The target is a phytocyanin domain-containing protein from Liliopsida.

Target sequence: MKKLILVVIWGTFLTGGQQRSAAVEHIVGNSTWTIPASNSYYNDWARNTTFLVGDDLVFKFETGFYDMIQVSREEYEGCRYENPYRSFVIGPAKITFREEGTFYYLCSFGNYCSLGMNFYVYVQA

Starting nanobody, numbered sequentially: EVQLVESGGGLVQTGDSLRLSCAASGSFENILMLAWFRQAPGKQRELVARVDSGGSPEYADFAKVRFTISRDTAKQTVYLQMSSLRPEDTAVYYCAVAKVNSSYWGQGTQVTVSS

Here is the predicted structure of the unmutated complex.
């Protein structure tokens, strides 16, 4: 069928420009935003993922179960959130990276940040 | 795995009180959060009240004065006491729990508040 041939050609002709010019939607942790079994789960995922300006970051959670707070490096290191850059309490939450840099995220509920609901990303131009 | 069954819903009048119950069964160890949610026709599901393990209850703004979440550890049961009910409280009410890597929902109980 025409559709199958076109899809295969497009999929196998993965030019760096096509992948780099198309916005990629990154599902945090490749699943739901939840309390992980391992404290390092989300950072391990982030270190194995390339983030570019223009990409989206998606937190899949039910409103009221969790939140997502973007914080400073200092706040991130202490699981603190007194002066957040962004706060998302309605899920799912979506962020578009508008500039390169390092961005820090955590959940502010209970002790969930200490249980591993935290990570940071490096975003490249 | 946790199974949740809500009960206590029904048809009531404006100003009435109603107590919802959520009986939990199955693997009930290491619960990290217990909550009540509601969903009115055509609207998004919204938090009513939650309590994290070892924490104090937290409430949505509409519930802070009129609703109380509580639990009976011996019965493995969570309650939602609703008072001063209004037509806007008409919804299906769901019990929910969170554990590591998982969340569980009941099938819901209908609360209908008439004028």
């Amino acid at each position: 069928m025409k559709k199958l041939i076109l899809v295969v050609i497009w999929g196998t002709f993965l030019t760096g420009g096509q992948q780099r010019s198309a916005a990629v939607e990154h599902i945090v942790g490749n699943s739901t935003w939840t309390i992980p079994a391992s404290n390092s789960y989300y950072n391990d995922w982030a270190r194995n993922t390339t983030f570019l300006v223009g990409d989206d970051l998606v937190f899949k959670f039910e409103t009221g179960f969790y939140d997502m707070i973007q914080v400073s490096r200092e706040e991130y290191e202490g699981c603190r959130y007194e002066n957040p850059y962004r706060s998302f309490v309605i899920g799912p939450a979506k962020i578009t990276f508008r500039e390169e840099g390092t961005f820090y995220y955590l959940c502010s509920f209970g002790n969930y940040c200490s249980l591993g609901m935290n990570f940071y990303v490096y975003v490249q131009a | 795995e946790v199974q949740l069954v809500e009960s206590g819903g029904g048809l009531v009048q404006t100003g009435d009180s109603l107590r919802l119950s959520c009986a939990a069964s199955g693997s009930f160890e290491n619960i990290l959060m217990l909550a009540w949610f509601r969903q009115a026709p055509g609207k998004q599901r919204e938090l009513v009240a939650r309590v994290d393990s070892g924490g104090s209850p937290e409430y949505a703004d509409f519930a802070k004065v009129r609703f109380t979440i509580s639990r009976d550890t011996a019965k493995q049961t969570v309650y939602l006491q609703m008072s001063s009910l209004r037509p806007e409280d008409t919804a299906v009410y769901y019990c929910a729990v969170a554990k590591v890597n998982s969340s569980y929902w009941g099938q819901g109980t209908q609360v209908t508040v008439s004028s």

Nothing here was tested in the lab: all structures and effects on binding are a model's predictions.

## Candidate 1

The substitutions A96F+K99R+N101Y all lie in the binder's CDR3. A96 rests against the target's F65, K99 grazes its T34, and N101 forms a backbone-to-backbone hydrogen bond with its I35. Predicted affinity falls sharply, so the starting design remains the baseline. The model cannot place this candidate reliably, perhaps because phenylalanine needs far more room beside F65 than alanine does.

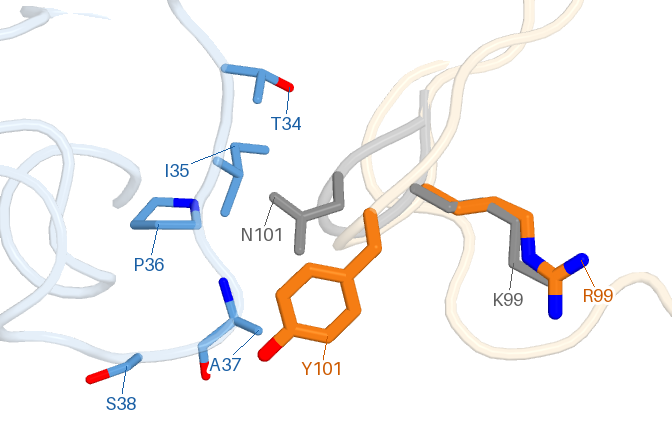
N101Y and K99R overlaid on the baseline pose near target T34, I35 and A37, with old side chains gray, new ones orange and target residues blue. The close-ups each come from a single predicted structure, whose polar contacts are dashed; the text goes by what most predictions agree on, which may be fewer bonds.

## Candidate 2

D52S+A98V+S103N alters CDR2's D52, which touches and hydrogen-bonds to target Y112, and two CDR3 residues lying against target F65. The candidate comes out behind in the prediction and is dropped. Its pose is uncertain. Serine may be too short to reach Y112, but no substitution can be singled out.

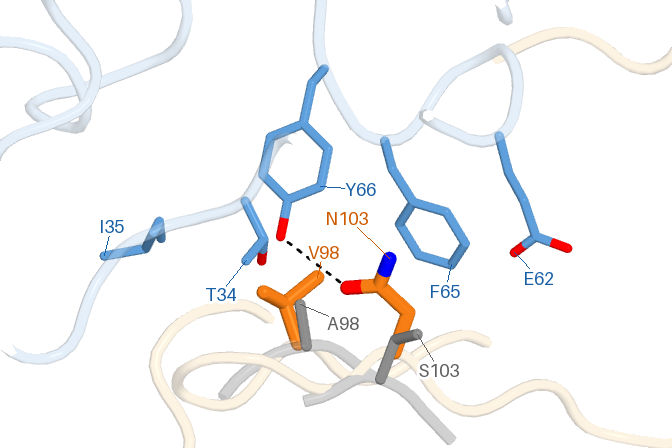
A98V and S103N near target I35, F65 and Y66.

## Candidate 3

In L32M+D52N+A98I, the outgoing residues contact the target's I35 (from L32, in CDR1), Y112 (from D52) and F65 (from A98). By the model, this candidate is much less likely to bind, and the baseline stays. Each change looks chemically modest, and without a dependable pose the loss goes unexplained.

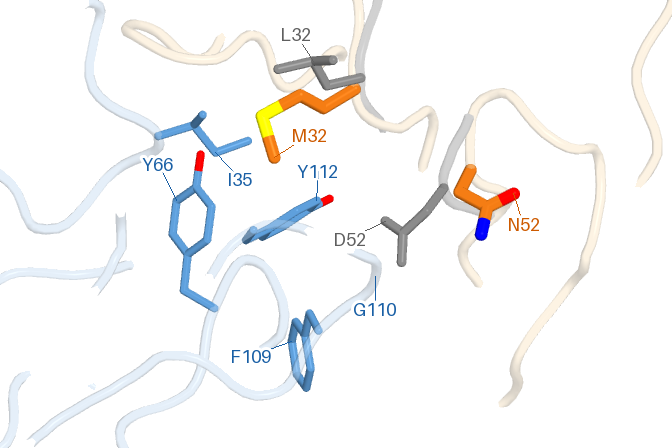
D52N and L32M overlaid on the baseline pose near target I35 and Y112.

## Candidate 4

N30S+L32Q+S102G replaces N30, which has no steady contact, L32, which leans on target I35, and S102, which brushes target T34. The modelled interaction gets stronger, making this the new baseline. Q32 keeps the I35 contact, G102 lightly touches target T34 and Y66, and the binder's unchanged S103 gains a hydrogen bond to Y66. Glycine's flexibility may help CDR3 settle, though the three effects cannot be separated.

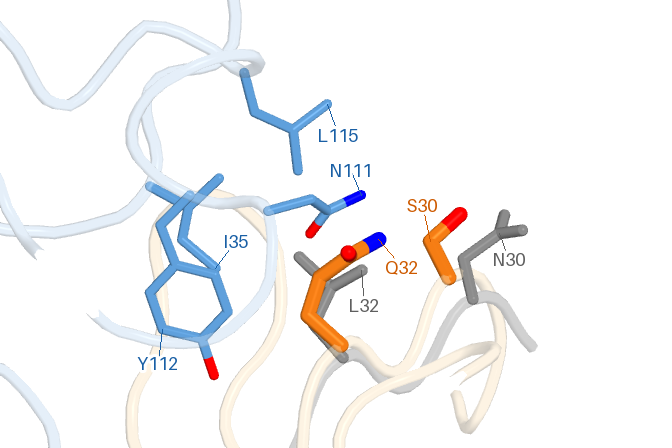
L32Q and N30S with target I35, N111, Y112 and L115.

## Candidate 5

Next comes R50Y+S103N+Y104M. On the target, CDR2's R50 hydrogen-bonds to the G64 backbone and Y112 and lies against F109. The binder's S103 touches F65 and bonds to Y66, while its Y104 skims F65. The candidate scores far below the baseline in the prediction and is discarded. No trustworthy pose emerges, possibly because tyrosine cannot match arginine's flexible reach and multiple hydrogen-bond donors.

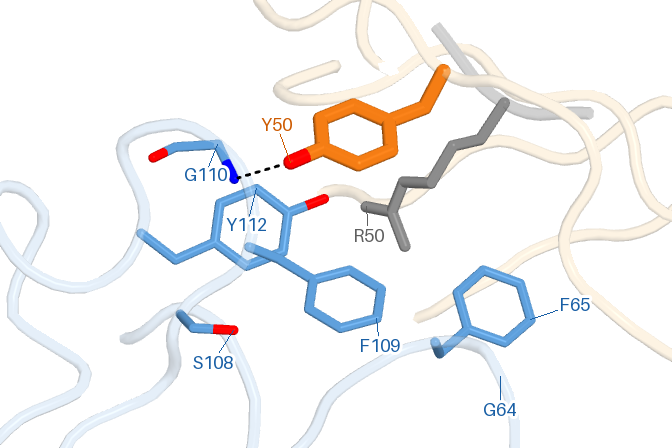
R50Y near target G64, F109 and Y112.

## Candidate 6

V100T+N101K+S103V changes three CDR3 residues: V100 meets target A37, N101 pairs with the target backbone at I35, and S103 contacts target F65 and Y66. Predicted affinity falls steeply, and the baseline holds. The pose is unresolved. Threonine adds polarity to a nonpolar contact and lysine may disturb the backbone pairing, so either could contribute.

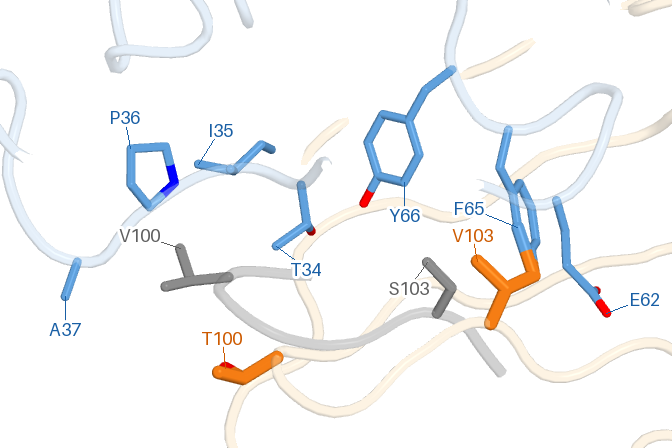
S103V and V100T near target A37, F65 and Y66.

## Candidate 7

Q32N+V100L+N101V involves the binder's Q32 and N101, both at target I35, and V100, at target A37. The modelled interaction gets much weaker, so nothing is kept. The model finds no convincing placement. Valine favors extended backbones and may resist the shape the loop needs at 101.

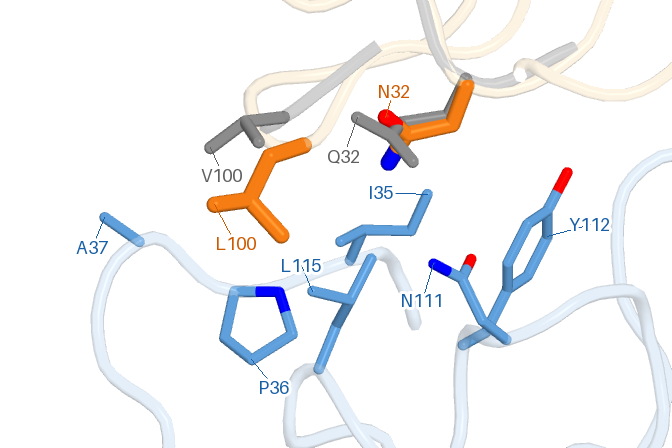
V100L and Q32N overlaid on the baseline pose near target I35 and A37.

## Candidate 8

With D52P+K99R+G102R, the binder gives up D52, which touches target G110 and Y112 and hydrogen-bonds to the latter. K99 and G102 only graze target T34 and Y66. This candidate comes out far behind in the prediction and is set aside. Its pose is unreliable. Proline could distort CDR2, and arginine at 102 could crowd a spot suited to small residues.

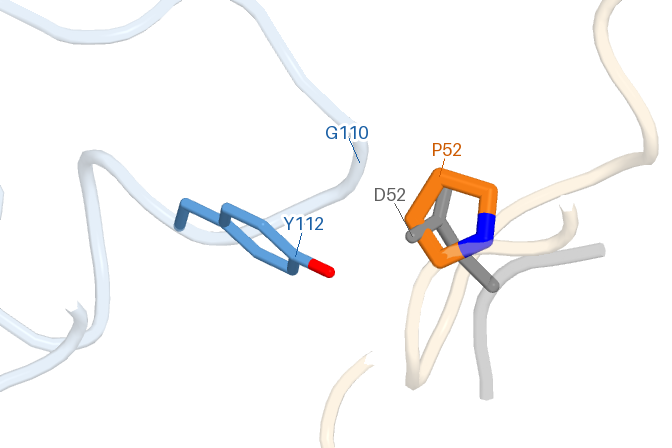
D52P beside target G110 and Y112.

## Candidate 9

V97I+K99T+N101T swaps V97, in slight contact with target F65, K99, in slight contact with target T34 and Y66, and N101, backbone-bonded to target I35. The model makes binding far less likely, leaving the baseline in place. Again the pose is uncertain. Every candidate that replaces N101 has so far fared badly, suggesting that even a backbone contact can depend on the side chain.

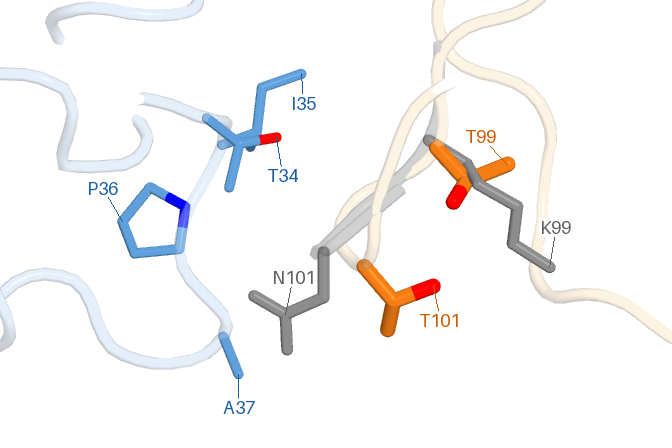
N101T and K99T overlaid on the baseline pose near target T34 and I35.

## Candidate 10

A96G+A98V+V100I reshapes CDR3, where A96 sits against target F65, A98 now just skims target Y66 and Y112, and V100 touches target A37. Predicted affinity rises, and this becomes the baseline.

V98 nestles among the target's I35, F65, Y66 and Y112, I100 reaches both I35 and A37, and G96 largely withdraws from F65. The binder's S103 trades its hydrogen bond to Y66 for packing, and its R50 loses the bond to Y112. Better nonpolar filling probably outweighs those losses. A98V also appeared in candidate 2, so a losing combination need not condemn each member.

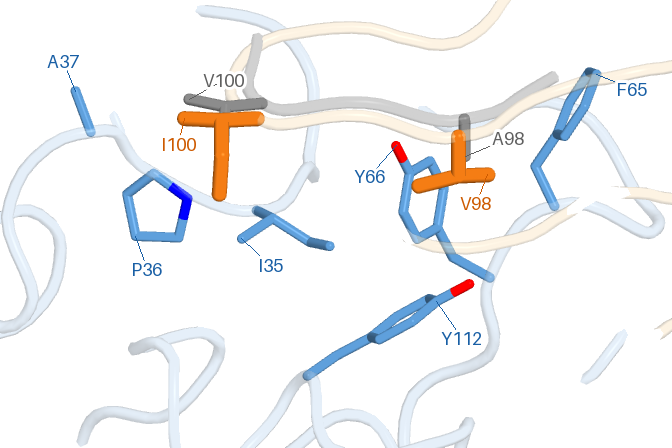
A98V and V100I with target I35, A37, F65, Y66 and Y112.

## Candidate 11

G96E+V98D+G102P replaces G96, at the edge of target F65, V98, in the nonpolar cluster, and G102, whose backbone now hydrogen-bonds to target T34. The modelled interaction weakens greatly, and the candidate is dropped. No pose is credible. Burying acidic groups among nonpolar side chains is likely costly, and proline both stiffens the loop and lacks a backbone NH.

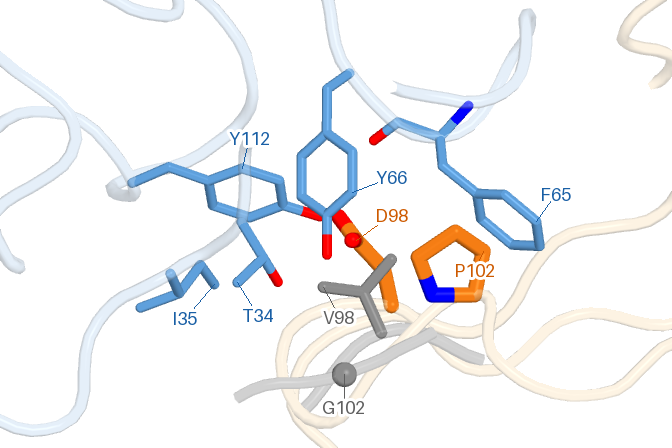
V98D and G102P overlaid on the baseline pose near target T34, F65 and Y66.

## Candidate 12

In V98G+I100V+S103I, V98 starts in the same cluster, I100 against target I35 and A37, and S103 against target F65 and Y66. The prediction puts this far below the baseline, which stays. G98 retains only a faint touch on F65, and V100 loses I35. I103 adds contact with target E62, and the binder's R50 and L47 gain contacts too, but these apparently cannot offset the emptied cluster.

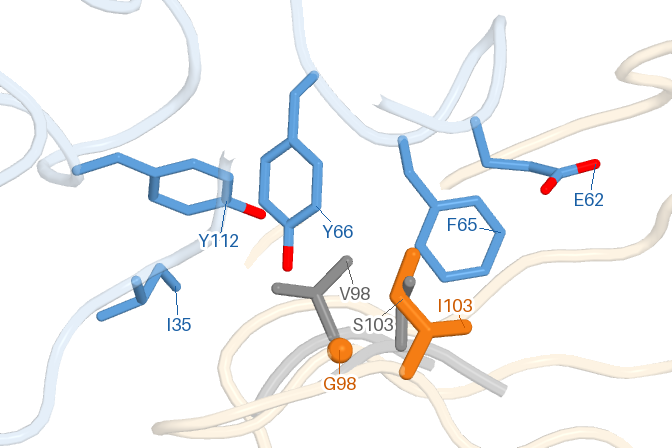
S103I and V98G with target I35, E62, F65, Y66 and Y112.

## Candidate 13

D52F+N101G+S103R affects three sites. D52 touches target G110 and hydrogen-bonds to Y112, N101 bonds to the target backbone at I35 and A37, and S103 lies against target F65 and Y66. The candidate comes out ahead in the prediction and takes over as baseline.

F52 lies against target F109, G110 and Y112. R103 keeps serine's contacts and adds a salt bridge to target E62. G101 preserves the I35 bond, though both it and I100 lose A37. Aromatic packing and charge pairing plausibly both help. Glycine, like asparagine, tolerates unusual backbone angles, which may explain why it fits at 101.

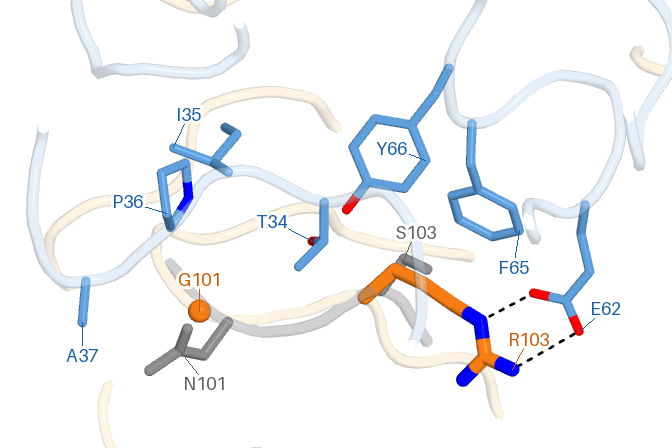
S103R and N101G with target I35, E62, F65 and Y66.

## Candidate 14

L34S+S56T+E58D changes one CDR1 and two CDR2 residues, none in steady contact with the target. By the model, the candidate is more likely to bind, so all three substitutions are carried forward. The new residues make no steady contact either, although the binder's R50 regains a hydrogen bond to the target's G64 backbone. Any benefit is presumably indirect.

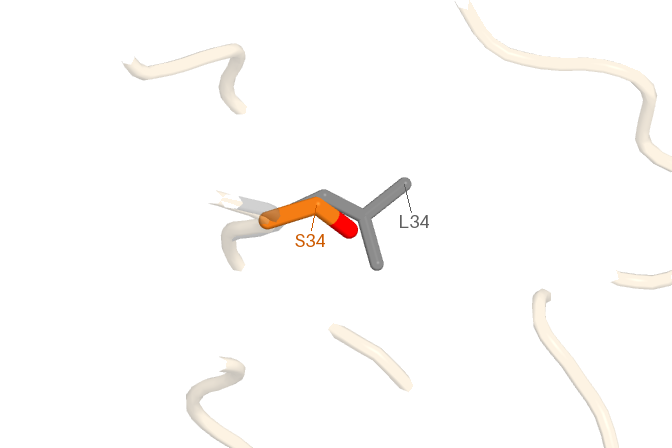
L34S, with no target residue close enough to draw.

## Candidate 15

D58E+G96A+R103S restores three starting residues. D58 has no steady contact, G96 grazes target F65, and R103 touches F65 and forms the salt bridge to target E62. Predicted affinity falls, and the baseline stands. E58 remains out of contact, while A96 and S103 both rest on F65. The missing salt bridge is the likeliest cause.

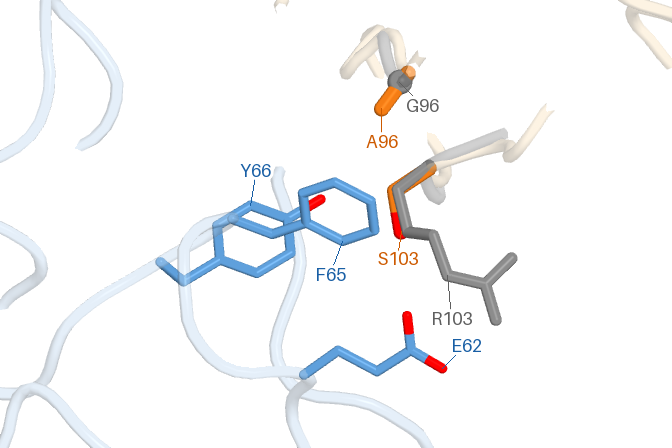
R103S and G96A with target E62, F65 and Y66.

## Candidate 16

I100A+G101E+Y104F alters I100 and G101, which hold target I35 through side chain and backbone respectively, and Y104, which brushes target F65. The modelled interaction is far weaker, so the candidate is discarded. Its placement is uncertain. Alanine offers little nonpolar surface, and glutamate may restrict the backbone at 101.

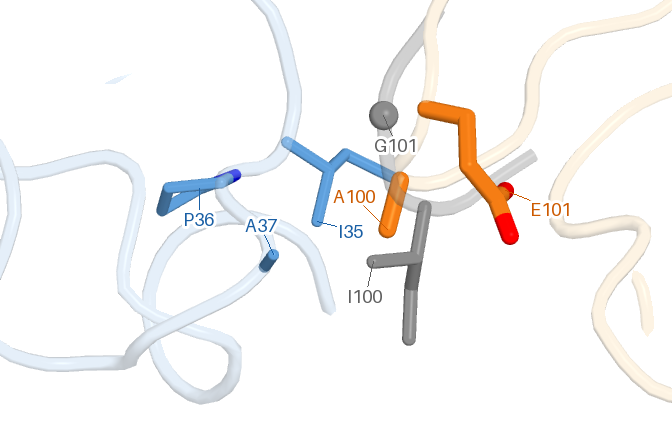
I100A and G101E overlaid on the baseline pose near target I35 and A37.

## Candidate 17

I100G+R103M+Y104L replaces the side chain against target I35, the arginine paired with target E62 and the tyrosine bordering target F65. In the prediction it lands far behind, and the baseline is unchanged. No reliable pose results, but glycine has no side chain to cover I35, and uncharged methionine cannot form a salt bridge.

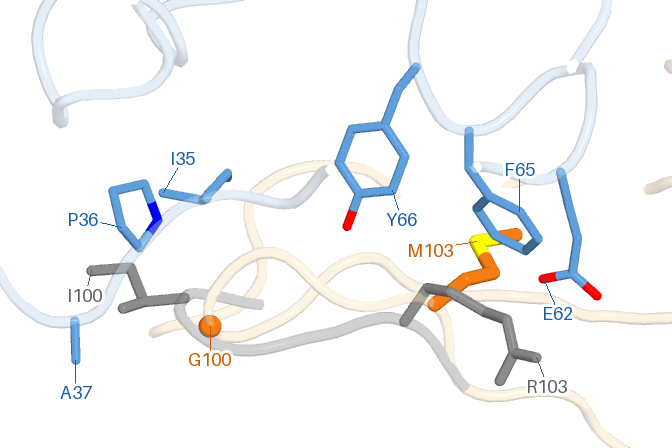
R103M and I100G overlaid on the baseline pose near target I35, E62 and F65.

## Candidate 18

G96A+I100V+R103I revisits G96 beside target F65, I100 on target I35, and R103 at target E62 and F65. The candidate scores below the baseline in the model and is not kept. A96 meets F65, V100 reaches target A37 in place of I35, and I103 touches F65 and Y66 without a salt bridge. The binder's V98 also loses I35 and its W105 loses E62, so a looser hold on both probably contributes.

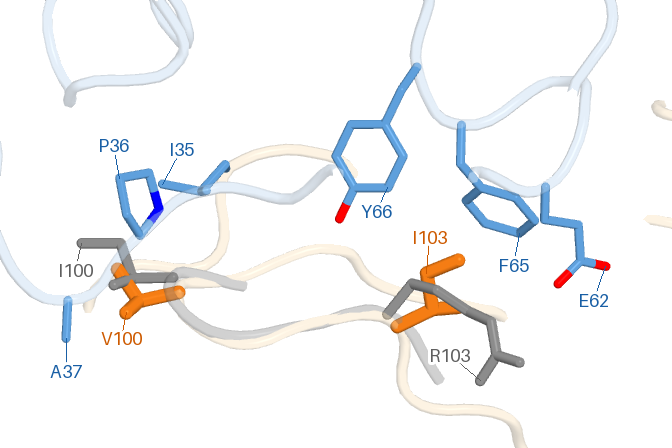
R103I and I100V with target I35, A37, E62 and F65.

## Candidate 19

G96A+V98G+R103I repeats two of those substitutions, leaves I100 alone and changes V98, which contacts target I35, F65, Y66 and Y112. Predicted affinity falls a long way, and the baseline remains. A96 and I103 sit as in candidate 18, but G98 makes no steady contact. The binder's G102 loses target T34 and its W105 loses E62. This deeper drop, like candidate 12's, points to the value of filling the space at 98.

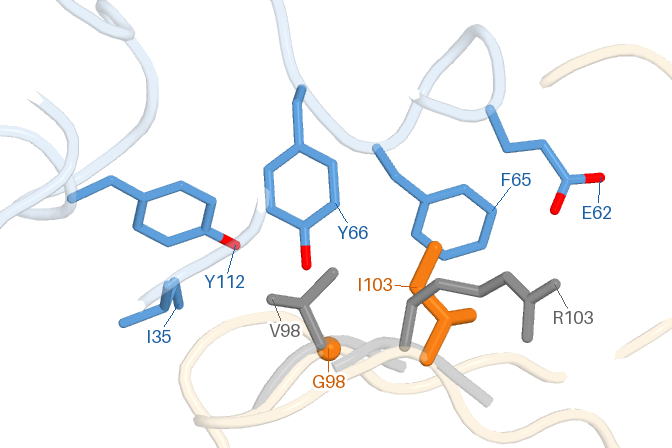
R103I and V98G with target I35, E62, F65, Y66 and Y112.

## The resulting design

Candidate 14 is the best overall, combining its own substitutions with those of candidates 4, 10 and 13. It comes out far ahead of the start in the prediction, with a confidently modelled interface.

Final sequence: EVQLVESGGGLVQTGDSLRLSCAASGSFESIQMSAWFRQAPGKQRELVARVFSGGTPDYADFAKVRFTISRDTAKQTVYLQMSSLRPEDTAVYYCGVVKIGGRYWGQGTQVTVSS

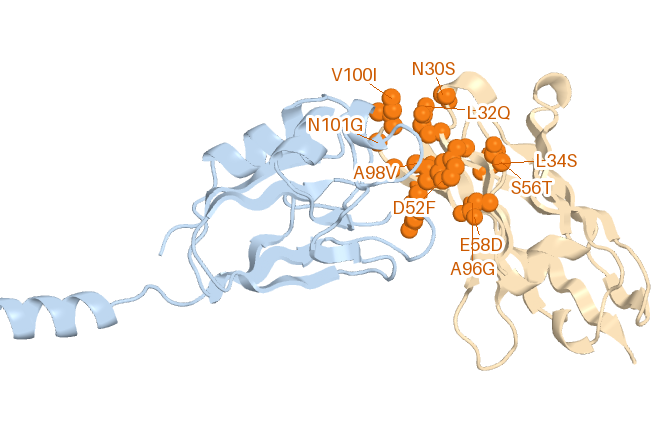
The whole final complex, with the target pale blue, the binder pale orange and side chains that differ from the start as orange spheres.

## What the target wants

The predictions favor nonpolar cover for the target's loop residues I35, F65 and Y66 and its helical Y112. The binder's V98 touches all four, I100 reinforces I35, and M33, F37 and W105 surround F65. An aromatic residue at binder position 52 suits target F109.

Polar partners complete the modelled interface. The binder's R103 and W105 engage target E62, and its R50 bonds to the G64 backbone. Its Q32 bonds to target N111 while touching I35, Y112 and L115. Glycines at binder positions 101 and 102 make backbone bonds to target I35 and T34.

On the binder, the predictions argue against bulk or charge at 96, glycine or aspartate at 98, shrinking 100, anything tried at 101 other than glycine or asparagine, arginine or proline at 102, and giving up the arginines at 50 and 103. Every substitution was tried in combination, so these preferences remain inferences.